# Design review: a nanobody against a bacterial DUF5615 domain-containing protein

Target, a bacterial DUF5615 domain-containing protein: MRCLANENFPLSSVHLLRQAGYDVTSIIQEMPGATDHEVLARASREKRIVLTFDRDYGALVYRMRSPVPSGIVLFRFDPQTPEEPAQWLLRVLQQPGLFLEGKFTVIERERVRQRPL

Starting nanobody, numbered sequentially rather than by an antibody scheme: QVQLVESGGGLVQPGGSLRLSCAASGFIFFIHRMNWVRQPPGKGLEWVSGISAFTGKTTYADSVEGRFTIIRDNDKKMVYLQMTSLKTEDTAVYYCARESDDDPDSDDPPLVVEGQGTQVTVSS

Computed backbone of the complex, before any changes:
């Protein structure tokens, strides 16, 4: 699984995902100030799953003909620590039969919901 | 395909108890918030209880709080509704339900009823 962490995704979570063996590109580190379209274009080109807290990514892909990444993960909670988004993602990924590729995935504290892109 | 199969209903006297079961398949059960809803005779669906996927936090309609307990078993992919102190007003078809995935970003997704339900009749 290859990811692209949007600017609002904490670096501490990026580091935890890398320590768990995932290939994560960080917008904070490589493209600070990139627009949502630029983020989607890179994720599509590199076949990466976008990790974000920005609710606009669904509309950009479904309605606006933006480039389609390998997946989108939207986090919908206020993290109590900068590590928490990675901790929740790793917990979700341990679940048998759950795939992020080709899906728009919304992670909340109470549930996860998914729809094909 | 997604299936929710309810069972355990029956005829009971007021003050009695029943335990309803819901067997889930065809979706990733443990990531979903699960719910019980019911349809009294001649009425629409009303929400009864819900249980969160990860924390196990339970919520109840005012009319059943203190009498009903929702339980989930992620290993068996089961949801239960333990009902006690049953009243004639609890007579209904009971369904388990999950939230719609049509818009995963929605704040208040509709509940999806996919099974046939189980009849609970409370009468003397």
């Amino acid at each position: 699984m290859r990811c692209l962490a949007n600017e609002n995704f904490p670096l501490s979570s990026v580091h935890l995902l890398r320590q768990a063996g995932y290939d994560v590109t960080s917008i904070i580190q490589e493209m600070p100030g990139a627009t949502d379209h630029e983020v989607l274009a890179r994720a599509s080109r590199e076949k990466r799953i976008v990790l974000t807290f920005d609710r606009d990514y669904g509309a950009l892909v479904y309605r606006m003909r933006s480039p389609v990444p390998s997946g989108i993960v939207l986090f919908r909670f206020d993290p109590q620590t900068p590590e928490e988004p990675a901790q929740w993602l790793l917990r979700v990924l341990q679940q048998p039969g759950l795939f992020l590729e080709g899906k728009f995935t919304v992670i909340e504290r109470e549930r996860v919901r998914q729809r094909p892109l | 395909q997604v299936q929710l199969v309810e069972s355990g209903g029956g005829l009971v006297q007021p003050g009695g108890s029943l335990r309803l079961s819901c067997a889930a398949s065809g979706f990733i059960f443990f990531i979903h918030r699960m719910n019980w809803v019911r349809q009294p005779p001649g009425k629409g669906l009303e929400w009864v209880s819900g249980i969160s996927a990860f924390t196990g936090k339970t919520t109840y309609a005012d009319s059943v709080e203190g009498r009903f307990t929702i339980i989930r078993d992620n290993d068996k992919k089961m949801v239960y509704l333990q009902m006690t102190s049953l009243k004639t007003e609890d007579t209904a078809v009971y369904y388990c339900a999950r939230e719609s995935d049509d818009d995963p970003d929605s704040d208040d997704p509709p509940l999806v009823v996919e099974g046939q339900g189980t009849q609970v009749t409370v009468s003397s």

All structures and outcomes described here were predicted computationally, and none was verified in the laboratory.

## Glu99 to Ser

Changing binder Glu99 to Ser, at the base of CDR3, made the modelled interface deteriorate sharply. The glutamate had rested against target Arg111 and formed a salt bridge with it. Serine is short and neutral, so losing that pairing probably explained why the candidate could not be placed reliably. The starting design remained the parent.

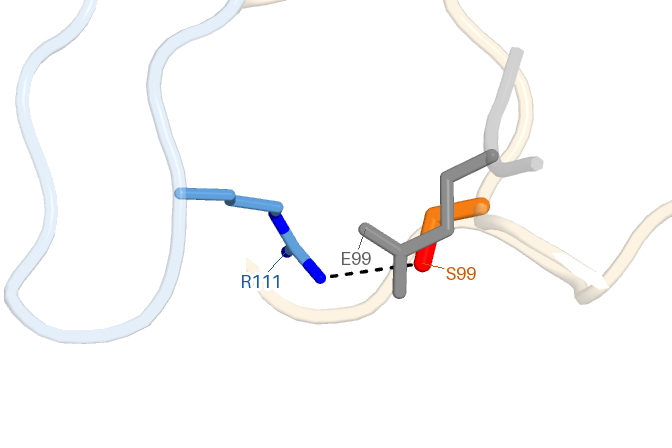
Binder Glu99 to Ser beside target Arg111, with the old side chain in gray, the new one in orange and the target in blue. Each close-up shows one of several predicted models, with close polar atoms joined by dashes; the description keeps to bonds found in a majority of the models.

## Asp107 to Leu

Asp107 to Leu, further along the binder's CDR3, was computed to be unfavorable and was dropped. The aspartate had formed salt bridges with target Arg55 and Arg76. No dependable binding mode emerged with leucine, plausibly because a hydrocarbon side chain cannot balance those positive charges.

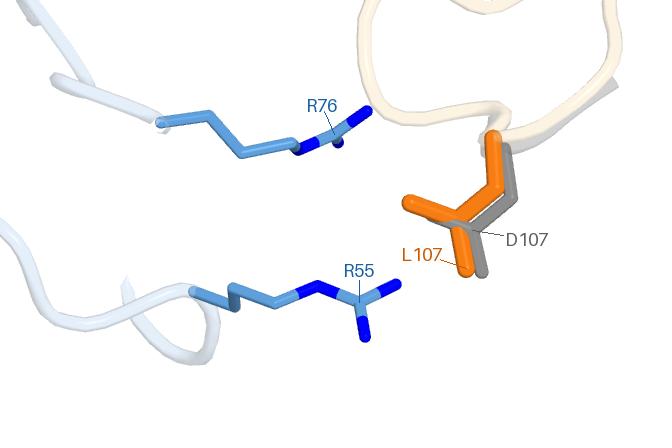
Binder Asp107 to Leu, with target Arg55 and Arg76.

## Phe54 to Glu

The modelled interface improved when binder Phe54, in CDR2, was changed to Glu. The ring had lain against target Trp88, Arg91 and the stretch from Glu110 to Val112. Glutamate kept the Trp88 contact and added a salt bridge to target Arg109, along with backbone hydrogen bonds involving Arg109 and Arg91. These gains apparently outweighed the nearby negative charge of target Glu84.

In CDR1, binder Ile28 gained contact with target Gln95, and binder Phe30 traded target Pro96 for Trp88 and Arg91. This candidate became the parent.

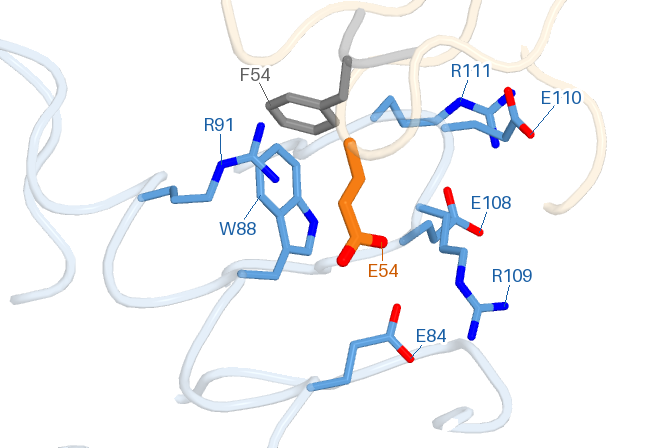
Binder Phe54 to Glu among target Glu84, Trp88, Arg91, Arg109 and Glu110.

## Ala53 to Tyr

Replacing binder Ala53 with Tyr was computed to be strongly unfavorable, so alanine stayed. This CDR2 residue had touched target Trp88 while its backbone hydrogen-bonded to that of target Glu110. The candidate's position on the target was uncertain, suggesting that such closely paired backbones left no room for a ring.

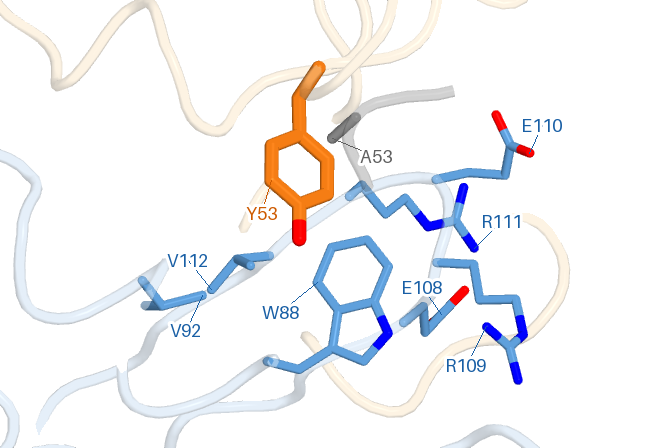
Binder Ala53 to Tyr near target Trp88, Val92 and Glu108 through Val112.

## Ser100 to Glu

With binder Ser100 changed to Glu in CDR3, the modelled interface deteriorated severely, and the parent was retained. Serine had only grazed target Arg113, yet glutamate produced no credible complex. The contacts did not explain so large a loss.

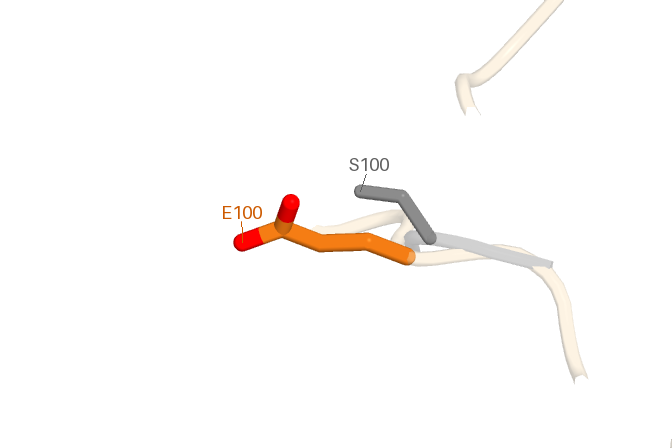
Binder Ser100 to Glu, with no target residue close enough to be drawn.

## Pro104 to Phe

Pro104 to Phe, in the binder's CDR3, left the modelled interface about as good as before and was not carried forward. Like proline, phenylalanine lay against the target strand residues Val106, Arg113, Gln114 and Arg115, keeping the backbone hydrogen bond to Arg113. It also reached the target's own Phe104. However, binder Asp105 lost its salt bridges to target Arg55 and Arg76, and binder Asp107 came near the like charge of target Glu108. The extra packing and poorer electrostatics may have cancelled out.

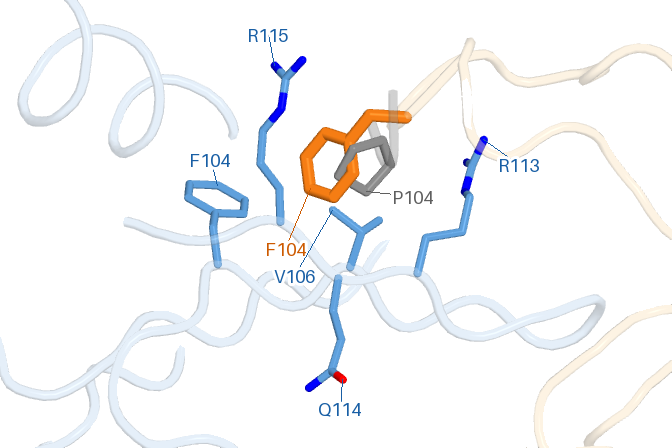
Binder Pro104 to Phe, with target Phe104, Val106, Arg113, Gln114 and Arg115.

## Ile31 to Thr

The change of binder Ile31 to Thr was computed to be highly unfavorable and was discarded. This CDR1 isoleucine had nestled among target Val92, Leu98 and Val112, pairing its backbone with that of Val112. Threonine gave no trustworthy arrangement. Although branched like isoleucine, it is smaller and polar, which likely suited this hydrophobic patch poorly.

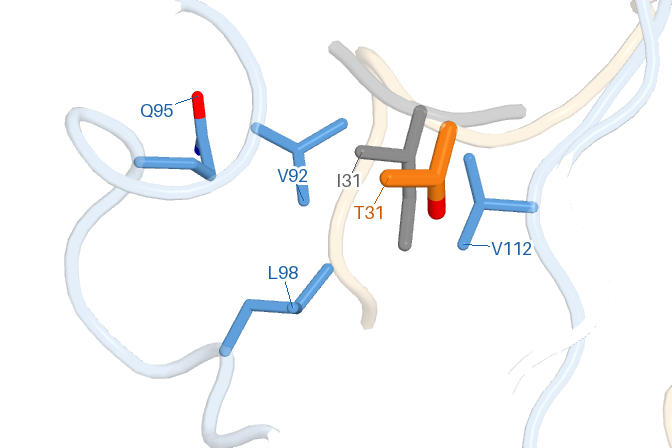
Binder Ile31 to Thr beside target Val92, Gln95, Leu98 and Val112.

## Ser106 to Asp

The modelled interface deteriorated on changing binder Ser106 to Asp, and serine was kept. It had hydrogen-bonded to target Arg113, with further backbone-mediated bonds to Arg113 and Arg76. Despite these positive neighbors, the aspartate candidate had no well-defined placement. This part of CDR3 may have needed a small, neutral hydrogen-bonding group.

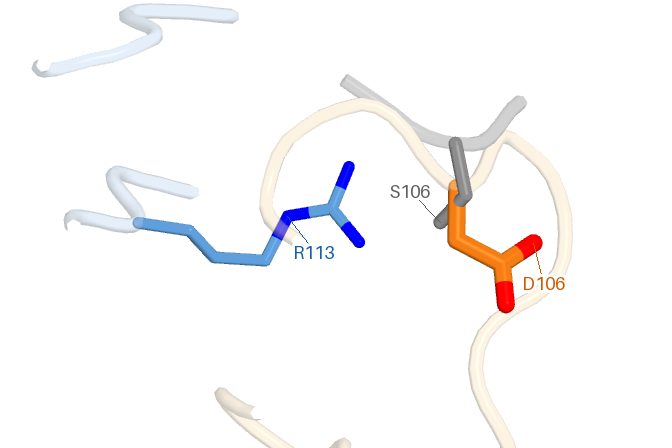
Binder Ser106 to Asp, with target Arg113.

## Ile28 to Leu

Ile28 to Leu, in the binder's CDR1, caused the modelled interface to deteriorate greatly and was rejected. Isoleucine had leaned on Gln95 and Leu98 in a target loop, whereas the leucine candidate could not be positioned with confidence. Since the residues are isomers, the result pointed to side-chain shape or backbone preference beyond simple hydrophobicity.

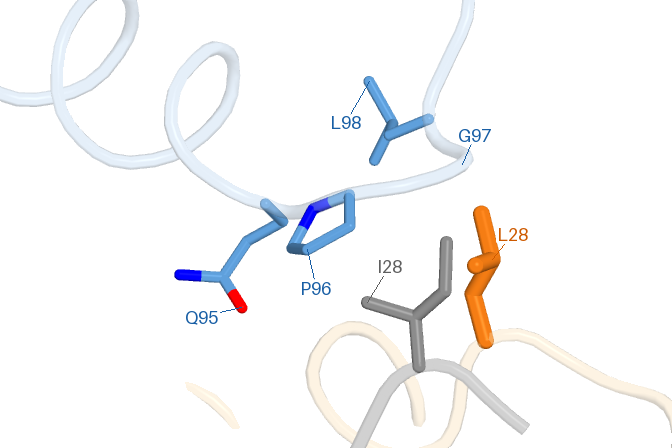
Binder Ile28 to Leu alongside target Gln95, Pro96, Gly97 and Leu98.

## Glu54 to Asp

Shortening binder Glu54 to Asp was computed to be very unfavorable, leaving the parent unchanged. Glutamate had packed against target Trp88 and Arg109 and paired with the latter's charge. Aspartate carried the same charge but yielded no reliable complex, perhaps because it lacked the reach to maintain those interactions.

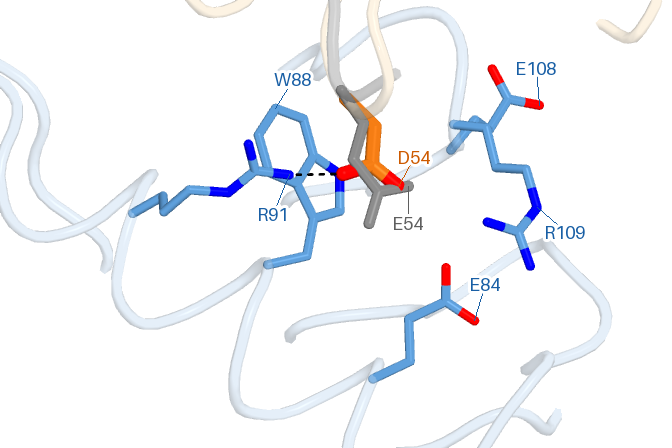
Binder Glu54 to Asp, with target Glu84, Trp88, Arg91, Glu108 and Arg109.

## Glu99 to Ile

When binder Glu99 was changed to Ile, the modelled interface deteriorated steeply, and the candidate was set aside. Isoleucine could not reproduce the salt bridge to target Arg111, and the binding mode became uncertain. Together with the serine result, this suggested that neither polarity nor bulk could stand in for the carboxylate.

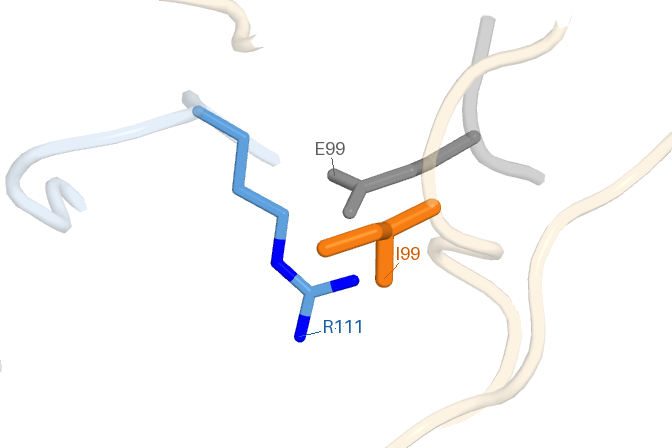
Binder Glu99 to Ile beside target Arg111.

## Asp105 to Trp

Asp105 to Trp, in the binder's CDR3, was computed to be favorable. Aspartate had formed salt bridges with target Arg55 and Arg76. Tryptophan gave these up and settled against target Gly58, Leu74 and Phe104, retaining a backbone hydrogen bond to Arg76.

Covering this nonpolar surface between a helix and strands seemed to be worth more than the charge pairs, even though binder Pro104 lost touch with target Gln114 and binder Ser106 lost some hydrogen bonding. The candidate, carrying Glu54 and Trp105, became the parent.

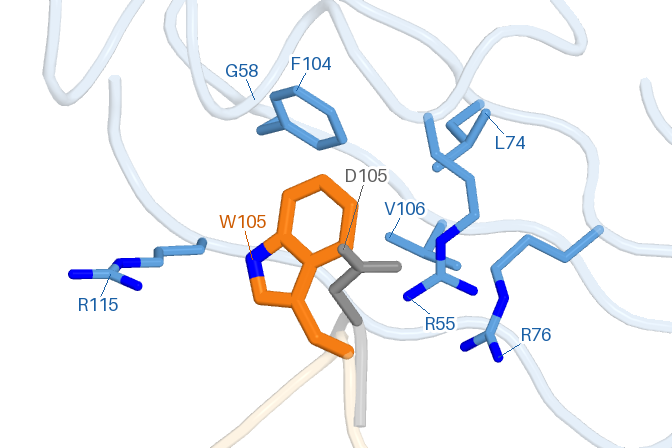
Binder Asp105 to Trp among target Arg55, Gly58, Leu74, Arg76 and Phe104.

## Glu54 to Phe

Returning binder Glu54 to Phe made the modelled interface deteriorate drastically, so glutamate was retained. The reversal removed the charge that had paired with target Arg109, and no convincing placement remained. This agreed with the earlier preference for glutamate, although the contacts did not explain why the gap was wider in a parent carrying Trp105.

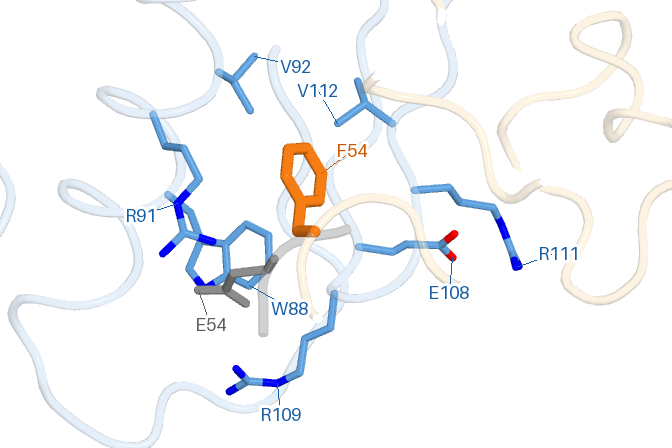
Binder Glu54 to Phe near target Trp88, Arg91, Val92 and Arg109.

## Ile31 to Leu

Exchanging binder Ile31 for Leu was computed to be unfavorable, and the change was not kept. Leucine preserved the packing against target Leu98 and Val112 and the backbone pairing with Val112. It also touched target Val92, which isoleucine did not in this parent, while binder Asp107 approached target Glu108. These contacts gave no clear cause for the loss, though isoleucine's shape may have fitted better.

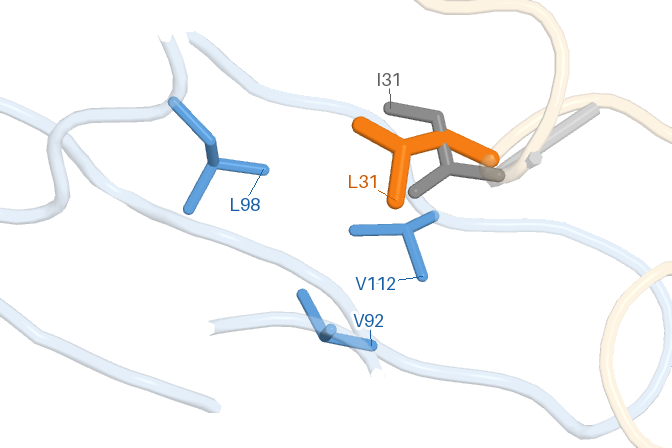
Binder Ile31 to Leu, with target Val92, Leu98 and Val112.

## Glu54 to Tyr

Changing binder Glu54 to Tyr was computed to be roughly neutral, and the parent stood. Tyrosine kept the packing against target Glu84, Trp88 and Arg109, as well as the backbone hydrogen bonds. It lost the Arg109 salt bridge, but lay against target Arg91 and hydrogen-bonded to Glu84, where glutamate had met a like charge. Taken with the aspartate and phenylalanine results, this suggested that a long side chain with a polar tip mattered more than charge itself.

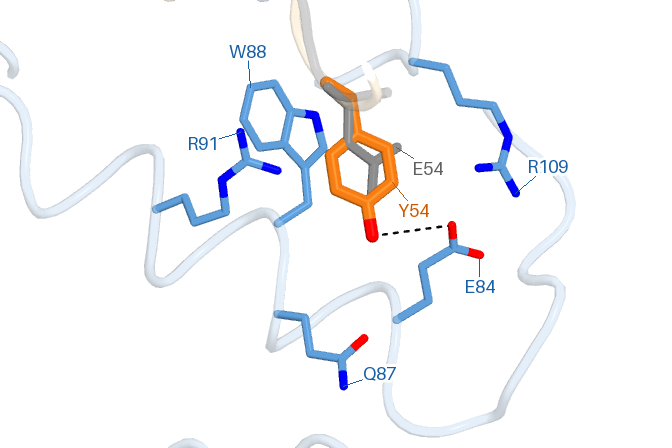
Binder Glu54 to Tyr among target Glu84, Gln87, Trp88, Arg91 and Arg109.

## Ile28 to Asn

The modelled interface deteriorated heavily with binder Ile28 changed to Asn, so isoleucine remained. The parent's contacts with target Gln95 and Leu98 gave way to an unresolved binding mode. A polar amide presumably supplied neither the shape nor the nonpolar surface of isoleucine.

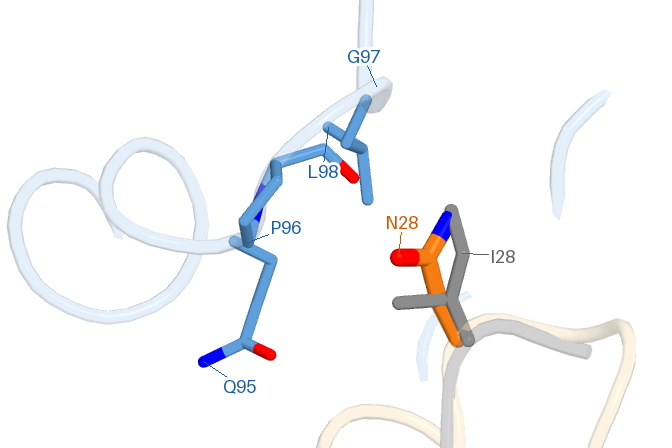
Binder Ile28 to Asn beside target Gln95 through Leu98.

## Ala53 to Trp

Ala53 to Trp, in the binder's CDR2, was computed to be strongly unfavorable and was dropped. Alanine had sat against target Trp88, its backbone bonded to those of target Arg109 and Glu110. As with tyrosine, the candidate lacked a reliable placement, consistent with crowding at a tight site.

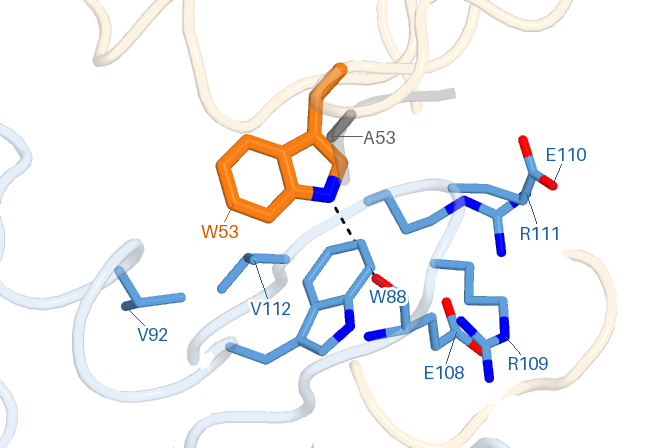
Binder Ala53 to Trp, with target Trp88, Val92 and Glu108 through Val112.

## Phe30 to Leu

With binder Phe30 changed to Leu in CDR1, the modelled interface improved greatly, and the change was kept. Leucine touched the same target residues as phenylalanine: the helical Trp88 and Arg91, and Gln95 in the adjoining loop. Elsewhere, binder Asp107 drew near the like charge of target Glu108, which was unlikely to help. The contacts therefore did not explain the gain, although a smaller aliphatic side chain may have fitted more easily against the helix.

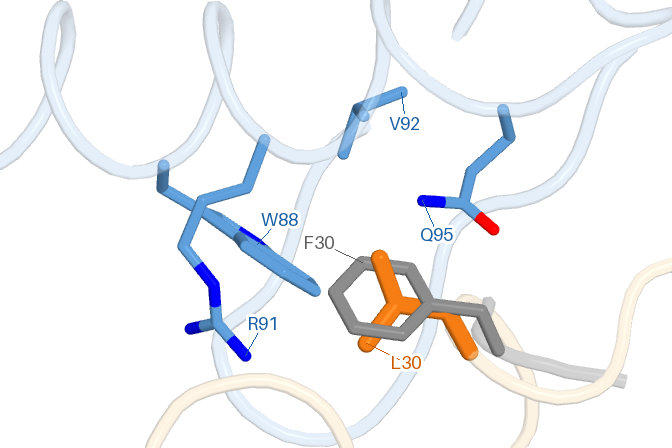
Binder Phe30 to Leu near target Trp88, Arg91, Val92 and Gln95.

## Phe30 to Leu, Phe54 to Glu and Asp105 to Trp together

The best design overall combined these three changes. Its modelled interface was greatly improved over the start and was predicted with confidence.

Final sequence: QVQLVESGGGLVQPGGSLRLSCAASGFIFLIHRMNWVRQPPGKGLEWVSGISAETGKTTYADSVEGRFTIIRDNDKKMVYLQMTSLKTEDTAVYYCARESDDDPWSDDPPLVVEGQGTQVTVSS

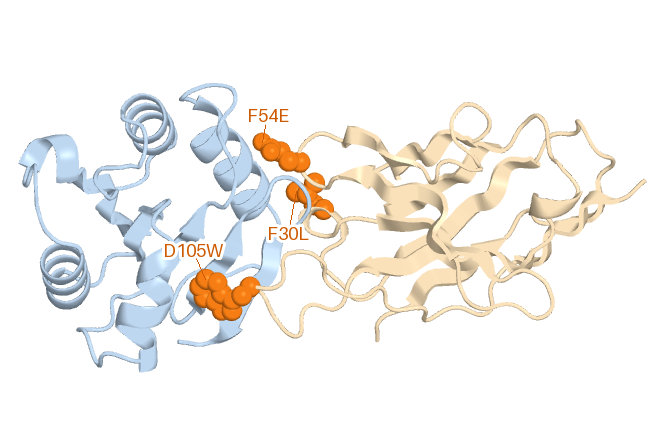
The whole final complex, with the target in pale blue, the binder in pale orange and binder Leu30, Glu54 and Trp105 as orange spheres.

In the binder's CDR1, the predictions favored aliphatic side chains of particular shapes: Ile28 against target Gln95 and Leu98, Leu30 against Trp88 and Arg91, and Ile31 against Val92, Leu98 and Val112. In CDR2, they favored a small Ala53, whose backbone paired with target Arg109 and Glu110, followed by a long, polar-tipped Glu or Tyr at position 54.

In CDR3, they favored acidic Glu99 and Asp107 facing target Arg111 and Arg76 respectively, and a large aromatic Trp105 over target Gly58, Leu74 and Phe104. Binder position 104 accepted either Pro or Phe against the target strands.

On the binder, the predictions argued against Leu or the polar residues tried at 28 and 31, large rings at 53, Asp or Phe at 54, and removal of the charge at 99 or 107. Although the target site was rich in arginine, they also disfavored new acids in place of binder Ser100 and Ser106, so negative charge appeared useful only where it was well placed.